# Editing a minibinder against a Deinococcus xylan-binding domain

The target is a carbohydrate binding module xylan-binding domain-containing protein from Deinococcus.

Target sequence: MTNPRRTARVPHTLLGLLTALVLAGCGSPAVTPASEDLQLEATQAELMVAVTPQQVGQPRPFEGSQVIMDPGASGGSAVILLSTHQTVTFKLPNNLKAQEYTVSIVGRGEQYMGPPQVSLSSVDGPDRIVTLDNTQYEKRSFGRMQLSPGGTITLTFVNDLYNEATKQDRNAVVDYLQINQSKSGK

Starting binder: RRRRRLARMIDQQTRFLQNHPYSPRFIRYLKRNAREARDAFSDDWSRRLLSRFLRFLERAERRARR

Predicted starting complex, target first:
Amino acid sequence: MTNPRRTARVPHTLLGLLTALVLAGCGSPAVTPASEDLQLEATQAELMVAVTPQQVGQPRPFEGSQVIMDPGASGGSAVILLSTHQTVTFKLPNNLKAQEYTVSIVGRGEQYMGPPQVSLSSVDGPDRIVTLDNTQYEKRSFGRMQLSPGGTITLTFVNDLYNEATKQDRNAVVDYLQINQSKSGK
Amino acid sequence: RRRRRLARMIDQQTRFLQNHPYSPRFIRYLKRNAREARDAFSDDWSRRLLSRFLRFLERAERRARR
């Protein structure tokens, strides 16, 4: 999508959208929709930091990825990846049909000397990378991949950069993972 | 209704901090977000709620430095 050049940026904290989301979750258990689309909220995922081989056996405080308030996110919260190797791991439903899906992140990037990058990994596929050069939430595709019921998808922040003196930081912010059935129409 | 959404988000953030380890860097990030949010609200109730949350975050930051 091509943005026309604009001289003003929109503040993230300004609630210019008077959208009262009437989709109040009814408090019922999560129901898999009858449709092929699935949304997995990052705030409901496993928030961790990847353990390197050098860290095995060492006592460390684990500061995984973190929940933040964000009015622009669905439900008002999102997960921030502040440091390289912080992860969000989504569990796929046990009743998911084993087939090909398109997998996308809905997220945004906080820019500092370039955009954050998020790697997707799963059990059976090669790693895929998405660049979040968008400062507002957008859908970015990891492409098509085979998914199996009960599996996992892990998003990993790979290119942290920050400046301690100025407090500027490159961060990835994840709202949810979008999983769509691939259409077979070709 | 916006007031209830803000209170829920703050409560959720508070519960997350109470149940997970955190760093001073993360608290500084949250303080920046909370200040920006407060500057965006014009009503006294929301601004006071966010000011109280900022004081909580300052205490959380001190705990993380120990």
């Amino acid at each position: 999508m091509t943005n026309p050049r604009r001289t003003a940026r929109v503040p993230h904290t300004l609630l210019g959208l008077l959208t009262a989301l009437v989709l109040a979750g009814c408090g019922s258990p999560a129901v898999t929709p009858a449709s092929e689309d699935l949304q997995l909220e990052a705030t409901q995922a496993e928030l961790m930091v990847a353990v390197t081989p050098q860290q095995v056996g060492q006592p460390r405080p684990f500061e995984g990825s973190q929940v933040i308030m964000d009015p622009g996110a669905s439900g008002g919260s999102a997960v921030i990846l502040l440091s390289t190797h912080q992860t969000v791991t989504f569990k796929l439903p046990n009743n998911l049909k084993a087939q090909e899906y398109t997998v996308s992140i809905v997220g945004r990037g906080e820019q500092y000397m370039g955009p954050p990058q998020v790697s997707l990994s799963s059990v059976d596929g090669p790693d895929r990378i998405v660049t979040l050069d968008n400062t507002q939430y957008e859908k970015r595709s990891f492409g098509r991949m085979q998914l199996s019921p009960g599996g996992t998808i892990t998003l990993t922040f790979v290119n942290d950069l920050y400046n301690e003196a100025t407090k500027q930081d490159r961060n990835a912010v994840v709202d949810y993972l979008q999983i769509n059935q691939s259409k077979s129409g070709k | 209704r916006r007031r209830r959404r803000l209170a829920r988000m703050i409560d959720q953030q508070t519960r997350f901090l109470q149940n997970h380890p955190y760093s001073p860097r993360f608290i500084r990030y949250l303080k920046r977000n909370a200040r920006e949010a407060r500057d965006a609200f014009s009503d006294d109730w929301s601004r006071r709620l966010l000011s109280r949350f900022l004081r909580f975050l300052e205490r959380a930051e001190r705990r993380a430095r120990r």

Every structure here, and the effect of every swap, is computed rather than measured.

## Design 1

Q: True or false: p.Gln12Thr/p.Arg25Lys/p.Ala40Tyr would boost the binder's affinity for the target.

A: False; predicted affinity goes down, and no reliable bound structure emerges. In the starting design, our first reference, binder Arg25 on helix 2 forms salt bridges with target Asp160 and Asp169, hydrogen bonds to Ser83 and the Leu82 backbone, and rests against Leu82 and Tyr162. Lysine keeps the charge but lacks arginine's broad, flat tip, so it may not serve all those partners. Binder Gln12 and Ala40 have no consistent contacts, though their swaps could also matter.

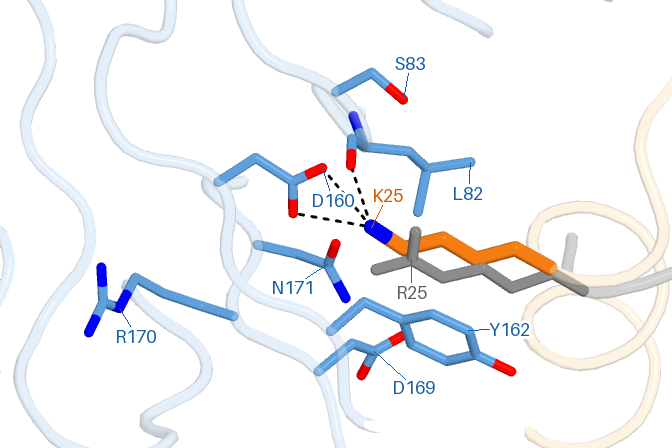
Binder p.Arg25Lys near target Leu82, Ser83, Asp160, Tyr162 and Asp169, with the old side chain gray, the new one orange and target residues blue. The close-ups each come from a single predicted structure, whose polar contacts are dashed; only those that persist from model to model count as bonds in the text.

## Design 2

Q: Does p.Gln12Glu/p.Phe26Arg improve binding to the target?

A: No, predicted binding is worse, and the binder's placement becomes uncertain. Binder Phe26, on helix 2, lies against target Gln66, Ile68 and Leu82. A long, charged arginine may sit poorly by this partly greasy patch, but the new negative charge at binder position 12 cannot be ruled out.

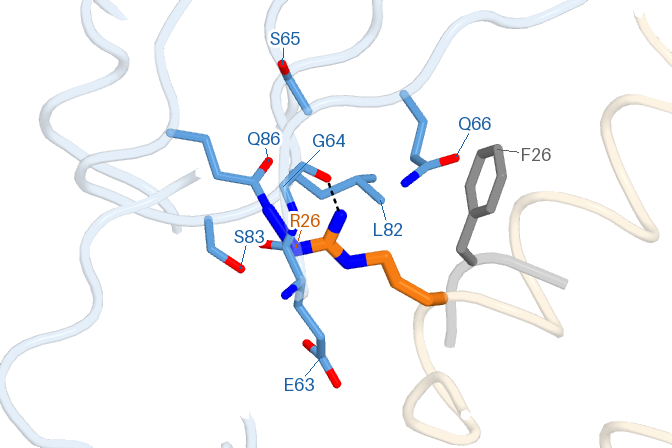
Binder p.Phe26Arg near target Glu63, Gln66 and Leu82.

## Design 3

Q: True or false: p.Arg25His/p.Tyr29Asp/p.Glu36Tyr makes this a weaker binder.

A: True, it is predicted to be far weaker, with no dependable binding mode. Binder Tyr29 covers target Ile68, Ile80 and Leu82 and hydrogen bonds to Glu110. Aspartate would give up that cover and bring a negative charge toward the glutamate. Histidine, shorter and mostly uncharged, is unlikely to keep Arg25's salt bridges. Binder Glu36 has no regular partner on the target.

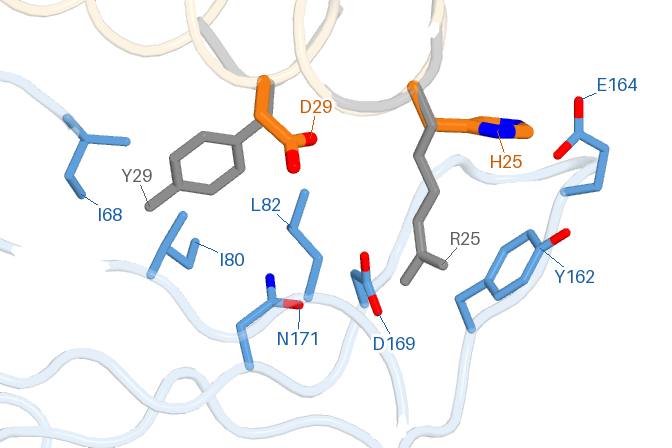
Binder p.Tyr29Asp and p.Arg25His, laid onto the reference pose, near target Ile68, Ile80, Leu82, Tyr162 and Asp169.

## Design 4

Q: Could p.Met9Val/p.Gln13Met/p.Phe16Ser strengthen the binder's grip on the target?

A: Yes, predicted binding improves, and this becomes the reference. All three swaps are on helix 1, facing the target strand from Gln66 to Met69. Binder Gln13 hydrogen bonded to the backbone of Val67 and Met69; Met13 instead nestles against Gln66 and Met69. Met9 leaned on target Met69 and Phe16 on Gln66 and Val67, whereas Val9 and Ser16 only graze the surface.

The binder shifts: its Gln12 reaches target Val67, its Tyr22 meets Glu63 and Gly64, and its Arg32 loses a salt bridge to Glu110. Smaller side chains may let the helix settle better, but no single swap can take the credit.

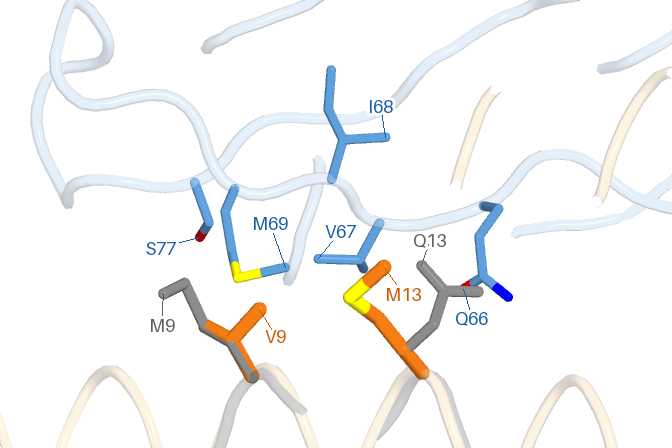
Binder p.Gln13Met and p.Met9Val near target Gln66, Val67, Met69 and Ser77, with the old binder laid onto the new pose.

## Design 5

Q: Would you expect p.Ala34Glu to destabilise the binder–target complex?

A: Yes, the complex is predicted to be less stable, and its arrangement is no longer clear. Binder Ala34, on helix 2, just brushes target Met69. So light a contact explains little, but a larger, charged side chain may be unwelcome beside that hydrophobic residue.

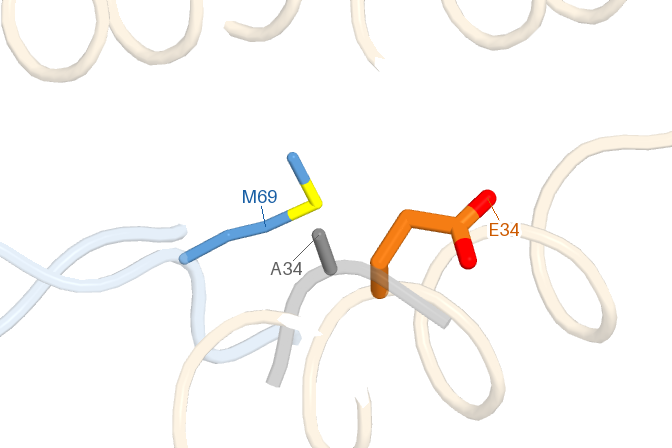
Binder p.Ala34Glu near target Met69.

## Design 6

Q: Is p.Ser16Asn/p.Tyr22Glu/p.Phe53Asp a neutral change as far as binding goes?

A: No, it is predicted to be highly detrimental, leaving no trustworthy pose. Binder loop residue Tyr22 lies on target Glu63 and Gly64, where a glutamate could be repelled. Binder Ser16 and Phe53 only skim target Gln66 and Met69, respectively, though aspartate at 53, on helix 3, might also upset the binder's own fold.

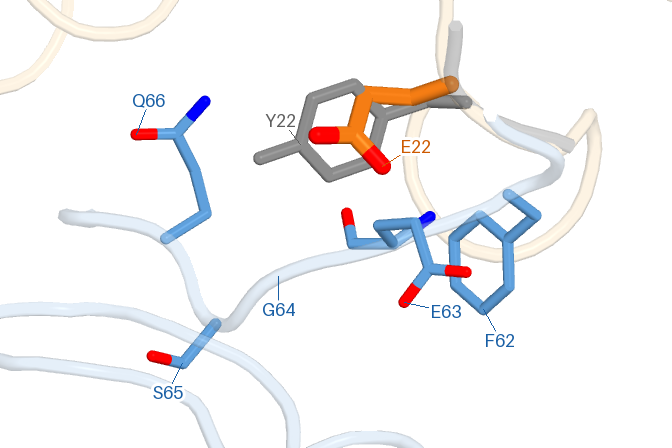
Binder p.Tyr22Glu, laid onto the reference pose, near target Phe62, Glu63 and Gly64.

## Design 7

Q: True or false: p.Met13Arg/p.Phe26Met/p.Asn33Gly would raise affinity for the target.

A: False; computed affinity falls sharply, and the binder finds no definite position. Arginine puts a charge where binder Met13 meets target Gln66 and Met69. Glycine removes the helix 2 side chain Asn33, which touches target Ile68 and hydrogen bonds to the Met69 backbone, and may also loosen the helix. Methionine replaces the Phe26 ring beside target Gln66, Ile80 and Leu82. Any of these could contribute.

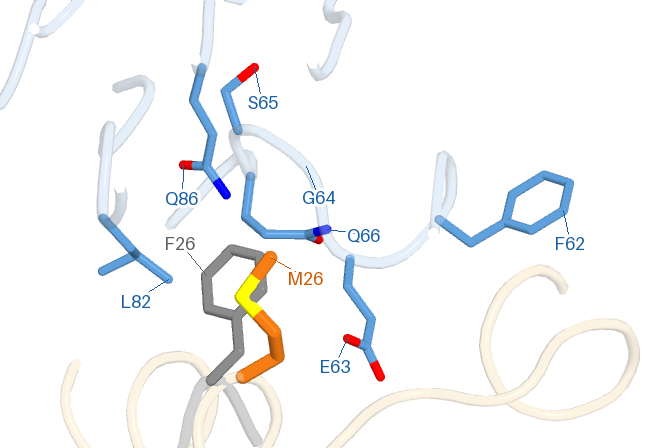
Binder p.Phe26Met near target Glu63, Gln66 and Leu82.

## Design 8

Q: Does p.Gln12Asn/p.Leu30Ala/p.Ala37Gly improve binding?

A: No, predicted binding is much worse, without a convincing complex. Each swap shortens a contacting side chain: binder Gln12 touches target Val67, Leu30 touches Gln66, and Ala37 touches Met69. Asparagine and glycine are also poorer helix formers, so both lost contact and less stable helices are plausible causes.

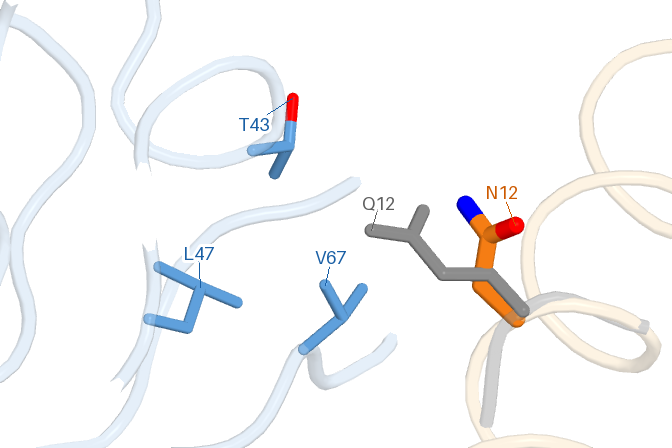
Binder p.Gln12Asn, laid onto the reference pose, near target Thr43, Leu47 and Val67.

## Design 9

Q: True or false: p.Met13His/p.Tyr29Phe weakens binding to the target.

A: True, modelled binding is far weaker, and the pose is unresolved. Phenylalanine keeps binder Tyr29's ring but lacks the hydroxyl that bonds to target Glu110. Histidine puts a polar ring where flexible Met13 fits against target Gln66 and Met69. The hydroxyl may matter, but this pair cannot show that on its own.

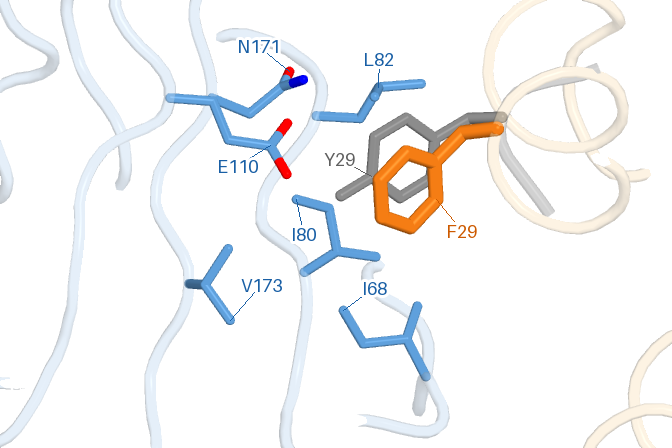
Binder p.Tyr29Phe, laid onto the reference pose, near target Ile68, Ile80, Leu82 and Glu110.

## Design 10

Q: Could p.Arg25Leu boost the binder's affinity?

A: No, it is predicted to reduce binding greatly, and no credible docking remains. Leucine might still touch target Leu82 and Tyr162, but it cannot form salt bridges with Asp160 and Asp169 or donate a side-chain hydrogen bond to the Leu82 backbone. This lone swap suggests that binder Arg25's polar network is central.

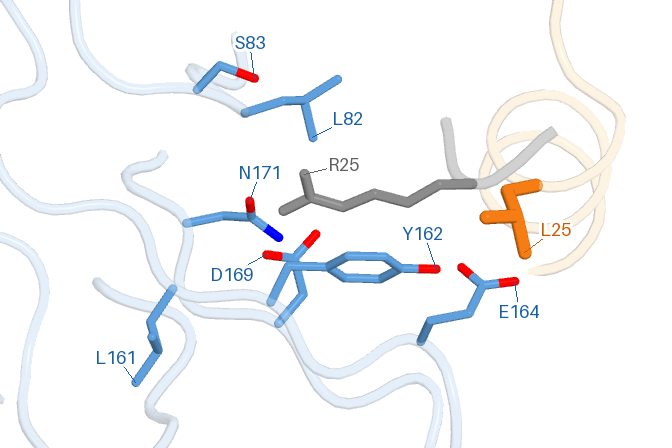
Binder p.Arg25Leu near target Leu82, Ser83, Tyr162 and Asp169.

## Design 11

Q: Would you expect p.Arg25Lys/p.Arg28His to destabilise the complex?

A: Yes, the predicted complex is much less stable and poorly defined. Binder Arg28, a helical turn from Arg25, hydrogen bonds to target Tyr162 and pairs with Glu164, although it sits near the positive Lys167. Histidine would ease that repulsion but probably forfeit the salt bridge. Lysine at 25 again accompanies a loss, hinting that charge alone is not enough, though it is never tested by itself.

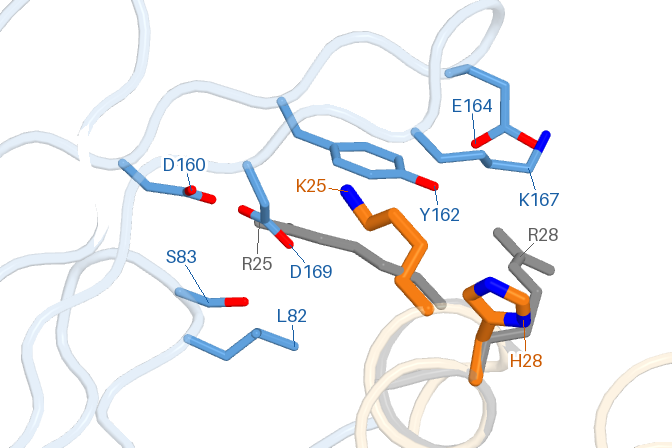
Binder p.Arg25Lys and p.Arg28His, laid onto the reference pose, near target Asp160, Tyr162, Glu164, Lys167 and Asp169.

## Design 12

Q: Is p.Arg25Ile/p.Arg28His/p.Asn33Met neutral for binding?

A: No, the prediction is strongly unfavorable, with no settled pose. The binder loses both arginines facing target Asp160, Glu164 and Asp169. Methionine at 33 could suit target Ile68 and Met69, but cannot reproduce asparagine's hydrogen bond to the backbone. Losing Arg25 may be enough to explain the result.

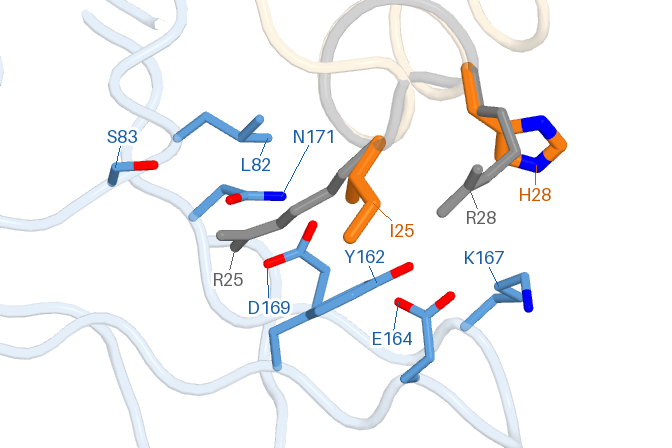
Binder p.Arg25Ile and p.Arg28His, laid onto the reference pose, near target Leu82, Tyr162, Glu164 and Asp169.

## Design 13

Q: True or false: p.Met13Lys/p.Arg25Phe would increase affinity.

A: False; predicted affinity drops steeply, and the bound geometry is in doubt. Phenylalanine at binder position 25 could lie against target Tyr162, but offers the two aspartates nothing. Lysine at 13 brings a charge toward target Met69. Both ends of the interface change, so the cost cannot be apportioned.

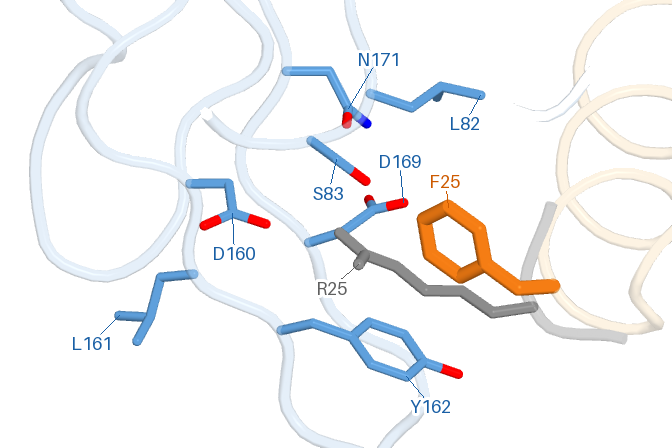
Binder p.Arg25Phe near target Leu82, Asp160, Tyr162 and Asp169.

## Design 14

Q: Does p.Phe26Ser improve binding to the target?

A: Yes, predicted binding improves, and the swap joins the reference. Binder Phe26 lay against target Gln66, Ile80 and Leu82; Ser26 instead hydrogen bonds to Glu63 in a target loop. Binder Ile10 now reaches target Met69, and Met13 trades Gln66 for Ile68, while Tyr22 loses Gly64 and Arg25 no longer presses against Leu82.

A short hydroxyl side chain apparently suits this spot better than a bulky ring. That fits the losses with the longer arginine and methionine here, although both came with other swaps.

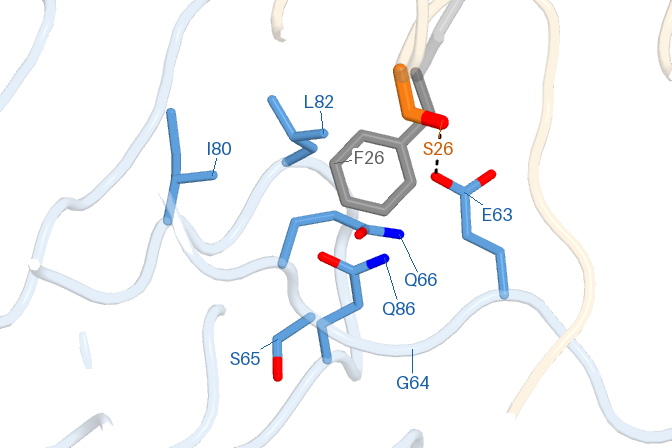
Binder p.Phe26Ser near target Glu63, Gln66, Ile80 and Leu82.

## Design 15

Q: True or false: p.Arg4Glu/p.Ser16Thr makes this a weaker binder.

A: False, it is predicted to be much stronger, and both swaps enter the reference. Binder Ser16 only grazed target Ser65, Gln66 and Val67, whereas Thr16, one methyl group larger, sits firmly against Gln66 and Val67. Position 4 makes no lasting target contact as either residue, but glutamate could steady the arginine-rich start of helix 1. Threonine offers the more direct explanation, though the two swaps are not separated.

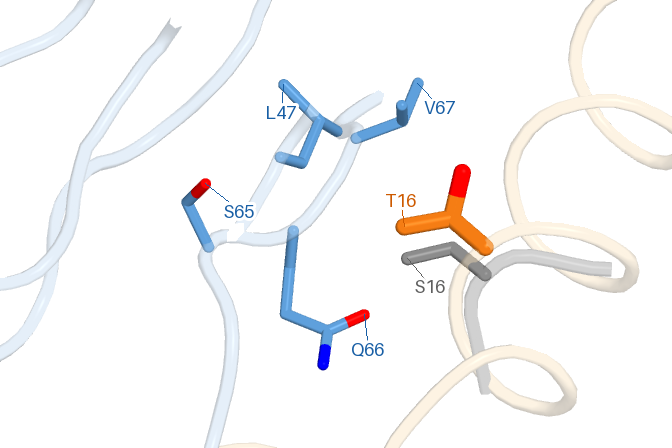
Binder p.Ser16Thr near target Ser65, Gln66 and Val67.

## Design 16

Q: Could p.Thr16Phe boost binding to the target?

A: No, it is predicted to reduce binding greatly, so Thr16 stays. Restoring the original phenylalanine keeps contact with target Gln66 but loses Val67. Nearby, binder His20 loses its contact with target Gly64 and its hydrogen bonds to the Gly64 and Ser65 backbone. The ring seems too bulky to let the binder's loop lie close.

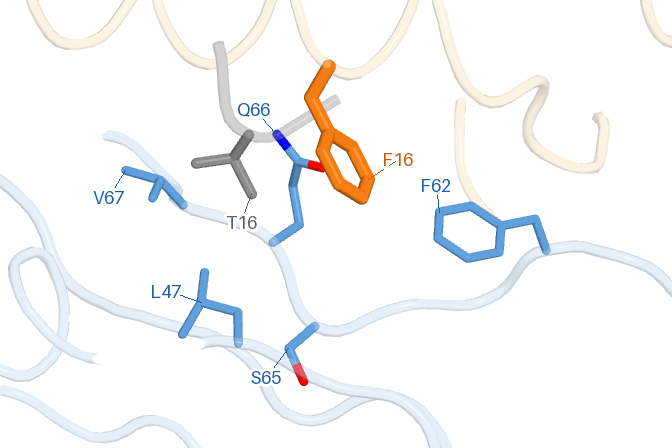
Binder p.Thr16Phe near target Ser65, Gln66 and Val67.

## What this target wants

The best overall is design 15, carrying p.Arg4Glu/p.Met9Val/p.Gln13Met/p.Phe16Thr/p.Phe26Ser. Its predicted binding is far better than the starting design's, and its interface is modelled with confidence.

Final binder: RRRERLARVIDQMTRTLQNHPYSPRSIRYLKRNAREARDAFSDDWSRRLLSRFLRFLERAERRARR

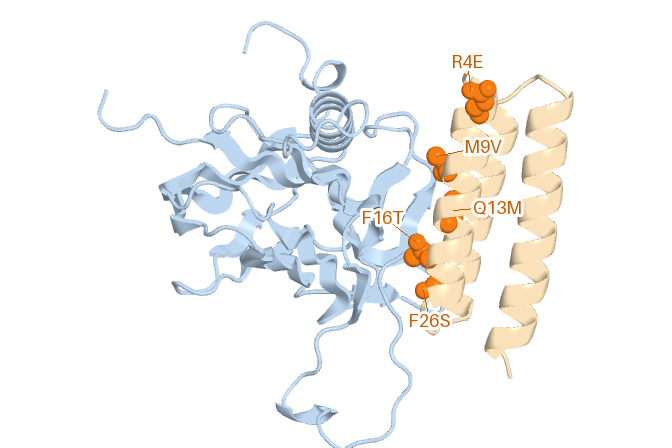
The whole final complex, with the target pale blue, the binder pale orange and side chains that differ from the start as orange spheres.

On helix 2, the predictions favor arginine at binder position 25, facing target Asp160 and Asp169; every design that replaces it does worse. They also support keeping Arg28 for target Tyr162 and Glu164, Tyr29 for the Ile68, Ile80 and Leu82 patch and Glu110, and Asn33 for the Met69 backbone, although these three change only alongside other swaps.

Along target Val67 to Met69, the favored surface is largely hydrophobic: binder Val9, Ile10 and Met13, helped by Leu6, Leu50 and Phe53. Near the target's Glu63 to Gln66 stretch, the predictions prefer small hydroxyl side chains, with Ser26 bonding to Glu63 and Thr16 apparently leaving room for His20 to reach the backbone.

They argue against phenylalanine at binder positions 16 and 26 and glutamate at 34. More tentatively, they discourage other charges near target Met69, acidic residues facing Glu63 or Glu110, and glycine in helix 2.